# Editing a nanobody against an Xcc1710-like domain-containing protein

Target, an Xcc1710-like domain-containing protein: MPLNQEHPDYTYALRAADGRHAKVNEQILQQSFILMPDELVEHWPVPSLGQLQPAHMDAVLALNPAVILLGTGERQQFPSTDVLAACLTRGIGLEAMTNAAAARTYNVLASEGRRVALAMIVGG

Starting nanobody, numbered sequentially and serving as the initial template: QVKLEESGGGLVQAGGSLRLSCAASGRTSSISAMGWFRQTPGKERELVAAIFWPDGSTHYADSVKGRFTISRDNAKSTVYLQMNSLKPEDTAVYYCAARDRIRFVMYWGPGTQVTVSS

Structure prediction before any mutation:
């Protein structure tokens, strides 16, 4: 029996994600990236949460998101307070969660037409 | 869904102190951060201080470190900004803000004027 597939109303959907890989549509990403419903930035130079600095958020904020999700890998981890503040300075909250949770939340928000940016840390 | 009300603003001489309060009411259980921004005419709001749930971590702008302290009431969704050693350049409208982690929105208070005379 064939499965019905819904065609998303936005360009980039997260099909799968864990701490080492993410599948964006048919593309496998094995390094950290930034994703908006209409744009994929394949090169985000943050291989681990411990290396995330406030300035790394500049690339995310440049996409003018209304909501930022931070995928922290297999376990929820919290970025430094200075990273949180860099986003808050622009009036934008950053919500940290596992990559799997971030992928699900991104798809929901994108399907609702929100300008969500997903910054996902992938490495290993 | 969340209402923020600031109090404690006013006129003070340079070197003086003020304490701002911000009370959050409504559906406050999903607040993940609260903070203070300030704005002078013709400029964008700038973050002054923030406090984050659940661990109470704080952040301060470089221009206020050592002079301002943000704190929260353990029993209520209320935050305070203790402003010591005030300078004329601290003159601004101070806004309370709260981040909702479930609705992914920011709530803003109406603002309170702080004026520091030389």
């Amino acid at each position: 029996m064939p499965l019905n597939q819904e065609h998303p109303d936005y360009t980039y959907a997260l099909r799968a994600a864990d701490g080492r890989h993410a599948k964006v549509n048919e593309q496998i990403l094995q390094q950290s990236f930034i994703l908006m419903p209409d744009e994929l930035v394949e090169h985000w130079p943050v291989p681990s949460l411990g290396q995330l600095q406030p300035a790394h958020m500049d690339a995310v904020l440049a996409l003018n998101p209304a909501v930022i999700l931070l995928g922290t890998g297999e376990r929820q981890q919290f970025p430094s307070t200075d990273v949180l503040a860099a986003c808050l300075t622009r009036g934008i909250g950053l919500e940290a969660m596992t990559n799997a949770a971030a992928a699900r939340t991104y798809n929901v928000l994108a399907s609702e037409g929100r300008r969500v940016a997903l910054a996902m840390i992938v490495g290993g | 869904q969340v209402k923020l009300e600031e109090s404690g603003g006013g006129l003070v001489q340079a070197g003086g102190s003020l304490r701002l309060s911000c009370a959050a009411s409504g559906r406050t259980s999903s607040i993940s951060a609260m903070g203070w921004f300030r704005q002078t005419p013709g400029k964008e709001r700038e973050l002054v201080a923030a406090i984050f749930w659940p661990d109470g971590s704080t952040h301060y702008a470089d221009s206020v470190k050592g002079r301002f302290t943000i704190s929260r009431d353990n029993a209520k969704s209320t935050v305070y900004l203790q402003m010591n050693s005030l300078k004329p350049e601290d003159t601004a409208v101070y806004y309370c803000a709260a981040r909702d982690r479930i609705r992914f929105v920011m709530y803003w208070g109406p603002g309170t004027q702080v004026t520091v005379s030389s």

All structures and binding effects here are model predictions, and experiments might show otherwise.

## A to G at position 50, D to S at position 100

Q: In which direction do A to G at position 50 (CDR2) and D to S at position 100 (CDR3) push predicted binding?

A: Downward. The binder's A50 grazes target L88, whereas glycine makes no lasting contact, and neither residue at 100 engages the target steadily. The binder's F104 also loses its backbone hydrogen bond to target R114. Neither edit can be blamed individually.

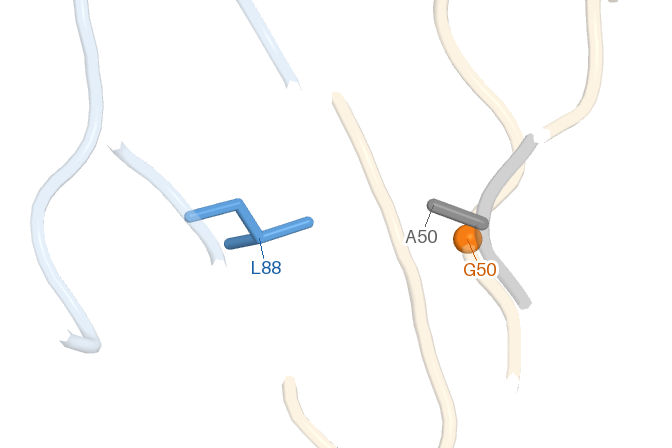
A to G at position 50 near target L88, with old side chains gray, new ones orange and target residues blue. The close-ups each come from a single predicted structure, whose polar contacts are dashed; the discussion ignores those that don't recur across predictions.

## F to V at position 52

Q: If we make the CDR2 edit F to V at position 52, do we lose affinity?

A: Yes, predicted affinity falls sharply. The phenylalanine ring lies against T81, L84 and L88 on a target helix. With valine, no reliable binding pose emerges, suggesting that this nonpolar patch depends on the ring.

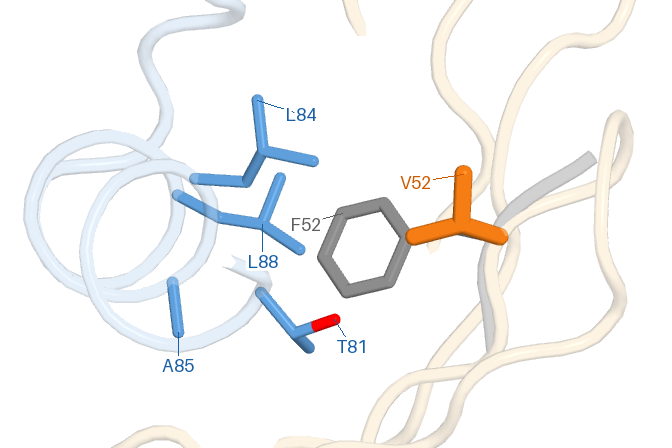
F to V at position 52, overlaid on the template's pose, with target T81, L84, A85 and L88.

## D to E at position 100, R to G at position 101

Q: Say what D to E at position 100 and R to G at position 101, both in CDR3, do to the interaction.

A: They are predicted to loosen it. Position 100 still has no stable partner, and glycine, like arginine, only brushes target E95. Removing a positive charge near that acid may cost something, and the binder's S57 also loses contact with target T81.

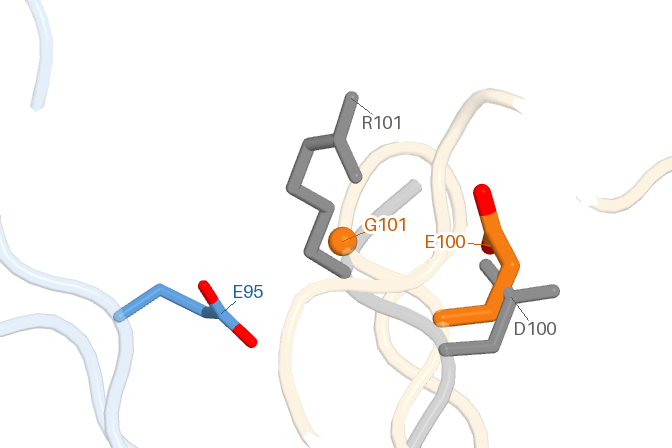
R to G at position 101 and D to E at position 100, with target E95.

## T to N at position 58

Q: How would T to N at position 58, in CDR2, change the interaction?

A: It likely wouldn't, by prediction. Both small polar residues merely skim target T81, so little seems to be at stake. The template stays.

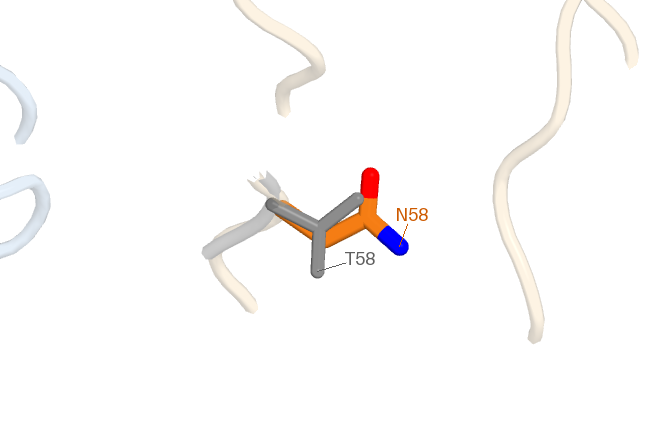
T to N at position 58, with no target residue near enough to draw.

## S to D at position 57

Q: In which direction does S to D at position 57, in CDR2, push binding?

A: Nowhere; predicted binding stays about level. Aspartate rests against target T81 as serine does, and its charge finds no partner. The template keeps serine.

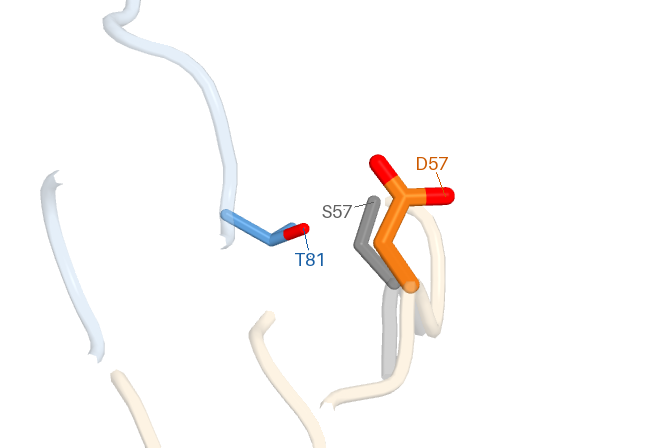
S to D at position 57 beside target T81.

## F to W at position 104

Q: If we make the CDR3 edit F to W at position 104, do we lose affinity?

A: No, we are predicted to gain it, and this variant becomes the template. Phenylalanine contacts target V67, E95 and L109, with a backbone hydrogen bond to R114. Tryptophan keeps V67 and L109, gives up E95 and that bond, and leans on A66 and R114.

The binder's R99 trades its salt bridge with target E95 for hydrogen bonds to the backbone of A66 and G91, while binder T58 gains a backbone hydrogen bond to target T81. The benefit may come from this wider rearrangement as much as from the ring.

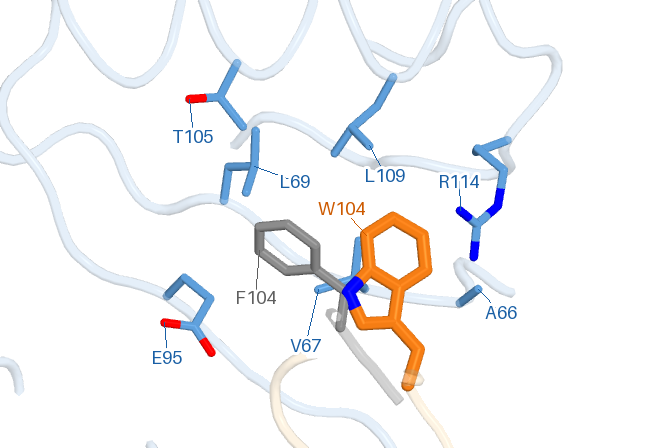
F to W at position 104 among target A66, V67, L69, E95, T105, L109 and R114.

## F to M at position 52

Q: Say what F to M at position 52 does to the interaction.

A: It loosens the modelled interaction drastically. The template's ring covers target T81, L84, A85 and L88, but the methionine variant cannot be placed convincingly. A flexible hydrophobic chain apparently cannot replace a flat, rigid ring here.

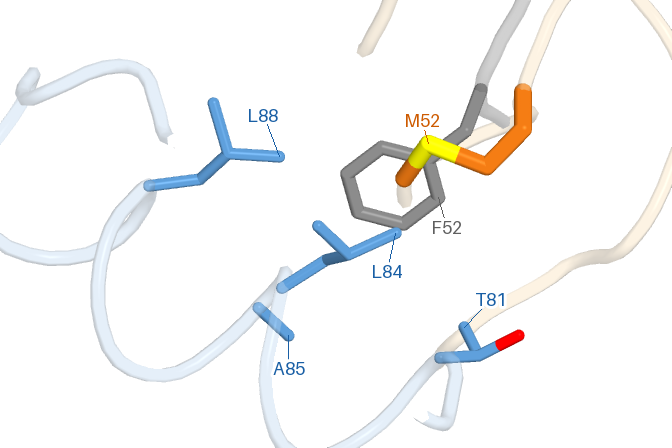
F to M at position 52 beside target T81, L84, A85 and L88.

## S to G at position 57

Q: How would S to G at position 57 change the interaction?

A: It is predicted to strengthen it, so glycine joins the template. Both residues now only graze target T81, so contacts do not explain the gain. Glycine may let CDR2 bend more comfortably.

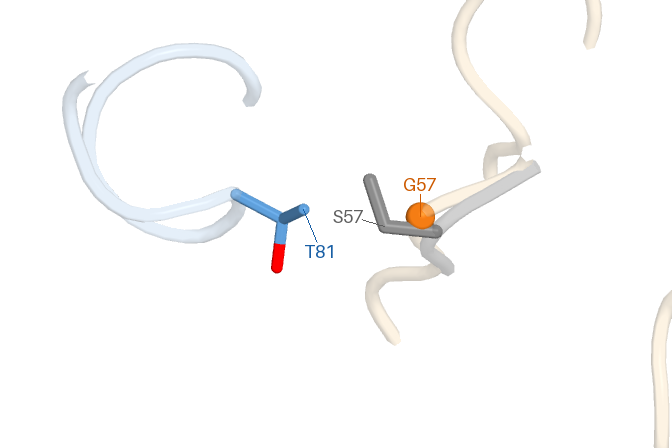
S to G at position 57 near target T81.

## A to D at position 50, G to K at position 57

Q: In which direction do A to D at position 50 and G to K at position 57 push predicted binding?

A: Steeply downward. The template's A50 and G57 lightly touch target L88 and T81, respectively, while the variant has no trustworthy pose. A charge beside leucine could be costly, as could losing glycine, but the two effects cannot be separated.

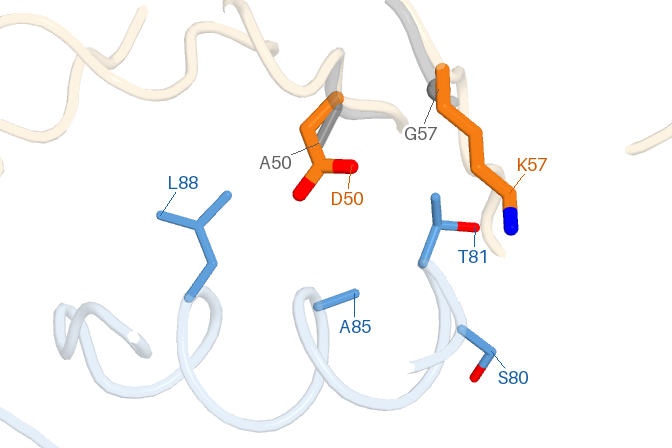
A to D at position 50 and G to K at position 57, overlaid on the template's pose, with target S80, T81, A85 and L88.

## F to S at position 52

Q: If we make F to S at position 52, do we lose affinity?

A: Yes, predicted affinity plunges, and no dependable pose remains. Small, polar serine presumably cannot cover the target surface from T81 to L88 as the ring does.

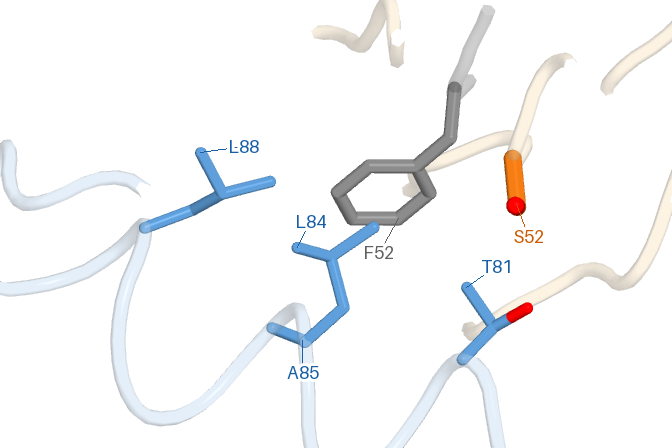
F to S at position 52 beside target T81, L84, A85 and L88.

## T to V at position 58, R to W at position 99

Q: Say what T to V at position 58 and R to W at position 99, in CDR3, do to the interaction.

A: Nothing notable; the predicted interaction holds, and the template stays. Position 58 loses its backbone hydrogen bond to target T81. At 99, tryptophan keeps arginine's contacts with target I92 and G93, drops L88, and exchanges the bonds to A66 and G91 for one to E95. Gains and losses may cancel.

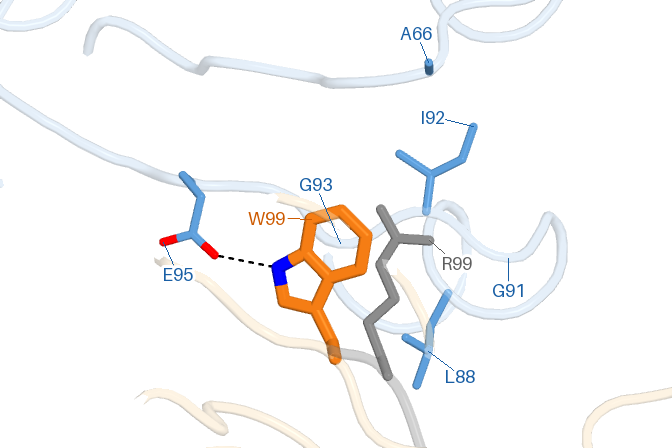
R to W at position 99 with target A66, L88, G91, I92, G93 and E95.

## T to L at position 58

Q: How would T to L at position 58 change the interaction?

A: Hardly at all, by prediction, so the template keeps threonine. The hydrogen bond to target T81 survives, plausibly because it uses the binder's backbone. The binder's L47 gains contact with target L88, without evident benefit.

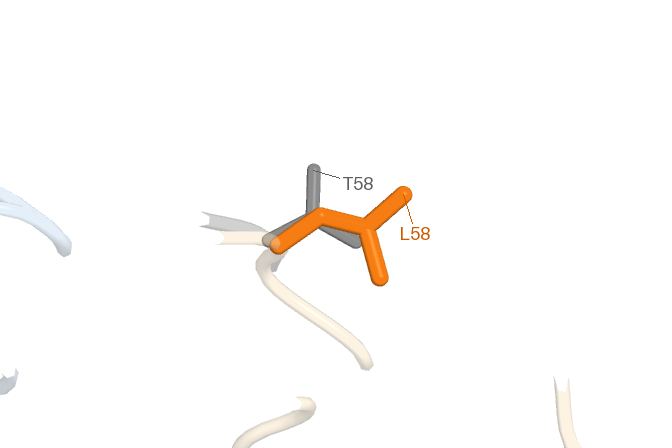
T to L at position 58, with no target residue within drawing range.

## T to I at position 58, R to F at position 99

Q: In which direction do T to I at position 58 and R to F at position 99 push predicted binding?

A: Downward. Position 58 loses its bond to target T81. Phenylalanine at 99 meets target V67 and G93 but cannot make arginine's hydrogen bonds, and binder H59 loses its bond to target D82. The lost bonds may outweigh the new nonpolar contacts, though neither edit is isolated.

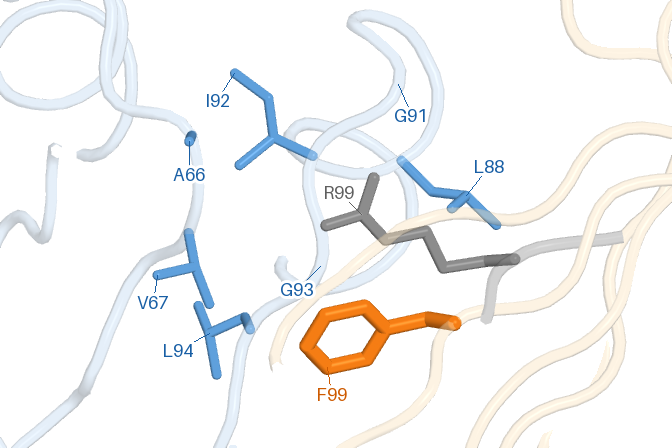
R to F at position 99 with target A66, V67, L88, G91, I92, G93 and L94.

## R to Y at position 101, W to I at position 104

Q: If we make R to Y at position 101 and W to I at position 104, do we lose affinity?

A: Yes, predicted affinity falls a long way. The template's R101 forms a salt bridge with target E95, which neutral tyrosine can only rest against. Isoleucine at 104 keeps target V67 and R114 but loses A66 and L109. Either loss could matter.

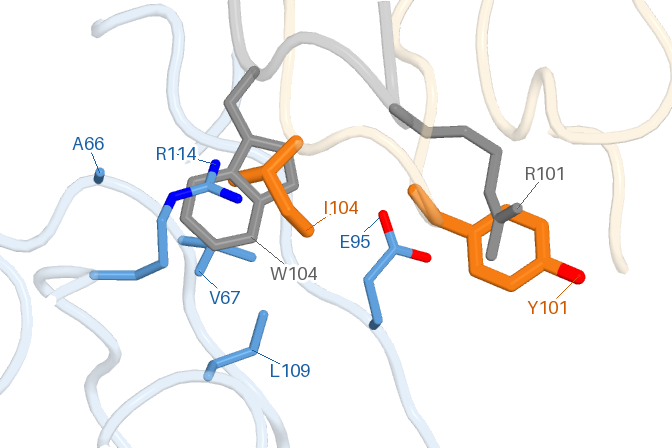
W to I at position 104 and R to Y at position 101, with target A66, V67, E95, L109 and R114.

## F to Y at position 52

Q: Say what F to Y at position 52 does to the interaction.

A: It greatly loosens the predicted interaction. Tyrosine retains target T81, L84 and L88, and replaces nonpolar contact with A85 by a hydrogen bond to its backbone. Contacts alone hardly explain such a drop; perhaps burying a hydroxyl costs more than the bond repays.

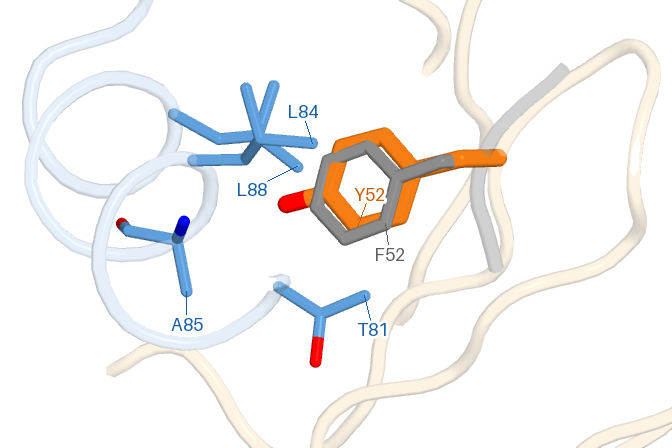
F to Y at position 52 beside target T81, L84, A85 and L88.

## R to F at position 99, W to L at position 104

Q: How would R to F at position 99 and W to L at position 104 change the interaction?

A: They are predicted to strengthen it greatly, and both enter the template. Phenylalanine gives up arginine's hydrogen bonds and lies across target V67, G93 and L94. Leucine leaves target A66, keeps V67 and L109, adds L69 and E95, and restores the backbone hydrogen bond to R114.

F99 also appears in a weaker variant that retains W104, so the two new side chains may complement each other on this hydrophobic patch. Neither is tested alone.

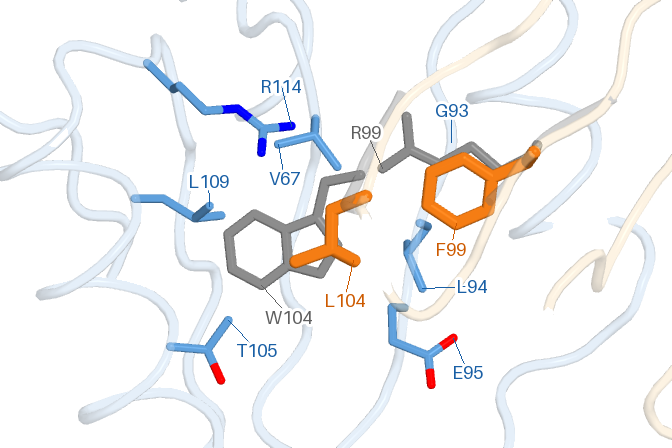
W to L at position 104 and R to F at position 99, with the old binder overlaid on the new pose and target V67, G93, L94, E95, T105, L109 and R114.

## What the target wants

The best design carries G57, F99 and L104, and is predicted to bind far better than the start: QVKLEESGGGLVQAGGSLRLSCAASGRTSSISAMGWFRQTPGKERELVAAIFWPDGGTHYADSVKGRFTISRDNAKSTVYLQMNSLKPEDTAVYYCAAFDRIRLVMYWGPGTQVTVSS

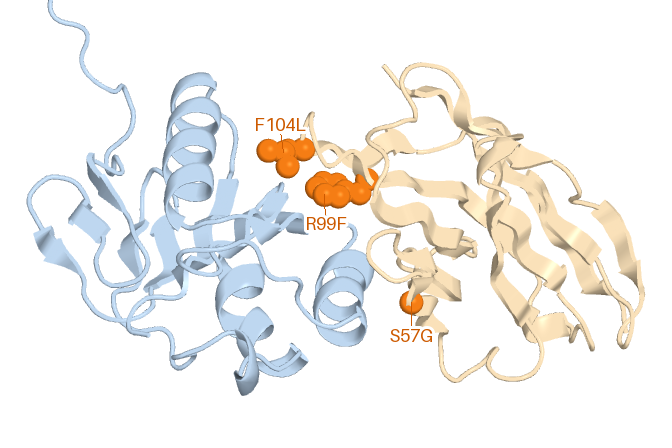
The final complex, with the target pale blue, the binder pale orange and side chains that differ from the start as orange spheres.

The predictions favor covering two largely nonpolar patches. The target helix spanning T81 to T89 takes the binder's F52, supported by framework F37 and L47, along with H59 and M106. The patch around target V67, L69, L94 and L109 suits an aromatic F99 paired with an aliphatic L104. Alongside it, binder R101 offers a positive charge to target E95, and the backbones of 103 and 104 bond to target R114.

Glycine is preferred at binder position 57, while 58 tolerates both asparagine and leucine. Above all, the predictions argue against replacing F52, even with tyrosine. They also discourage paired charges at 50 and 57, and the variants that remove A50 or R101, although those edits only appear in combination with others.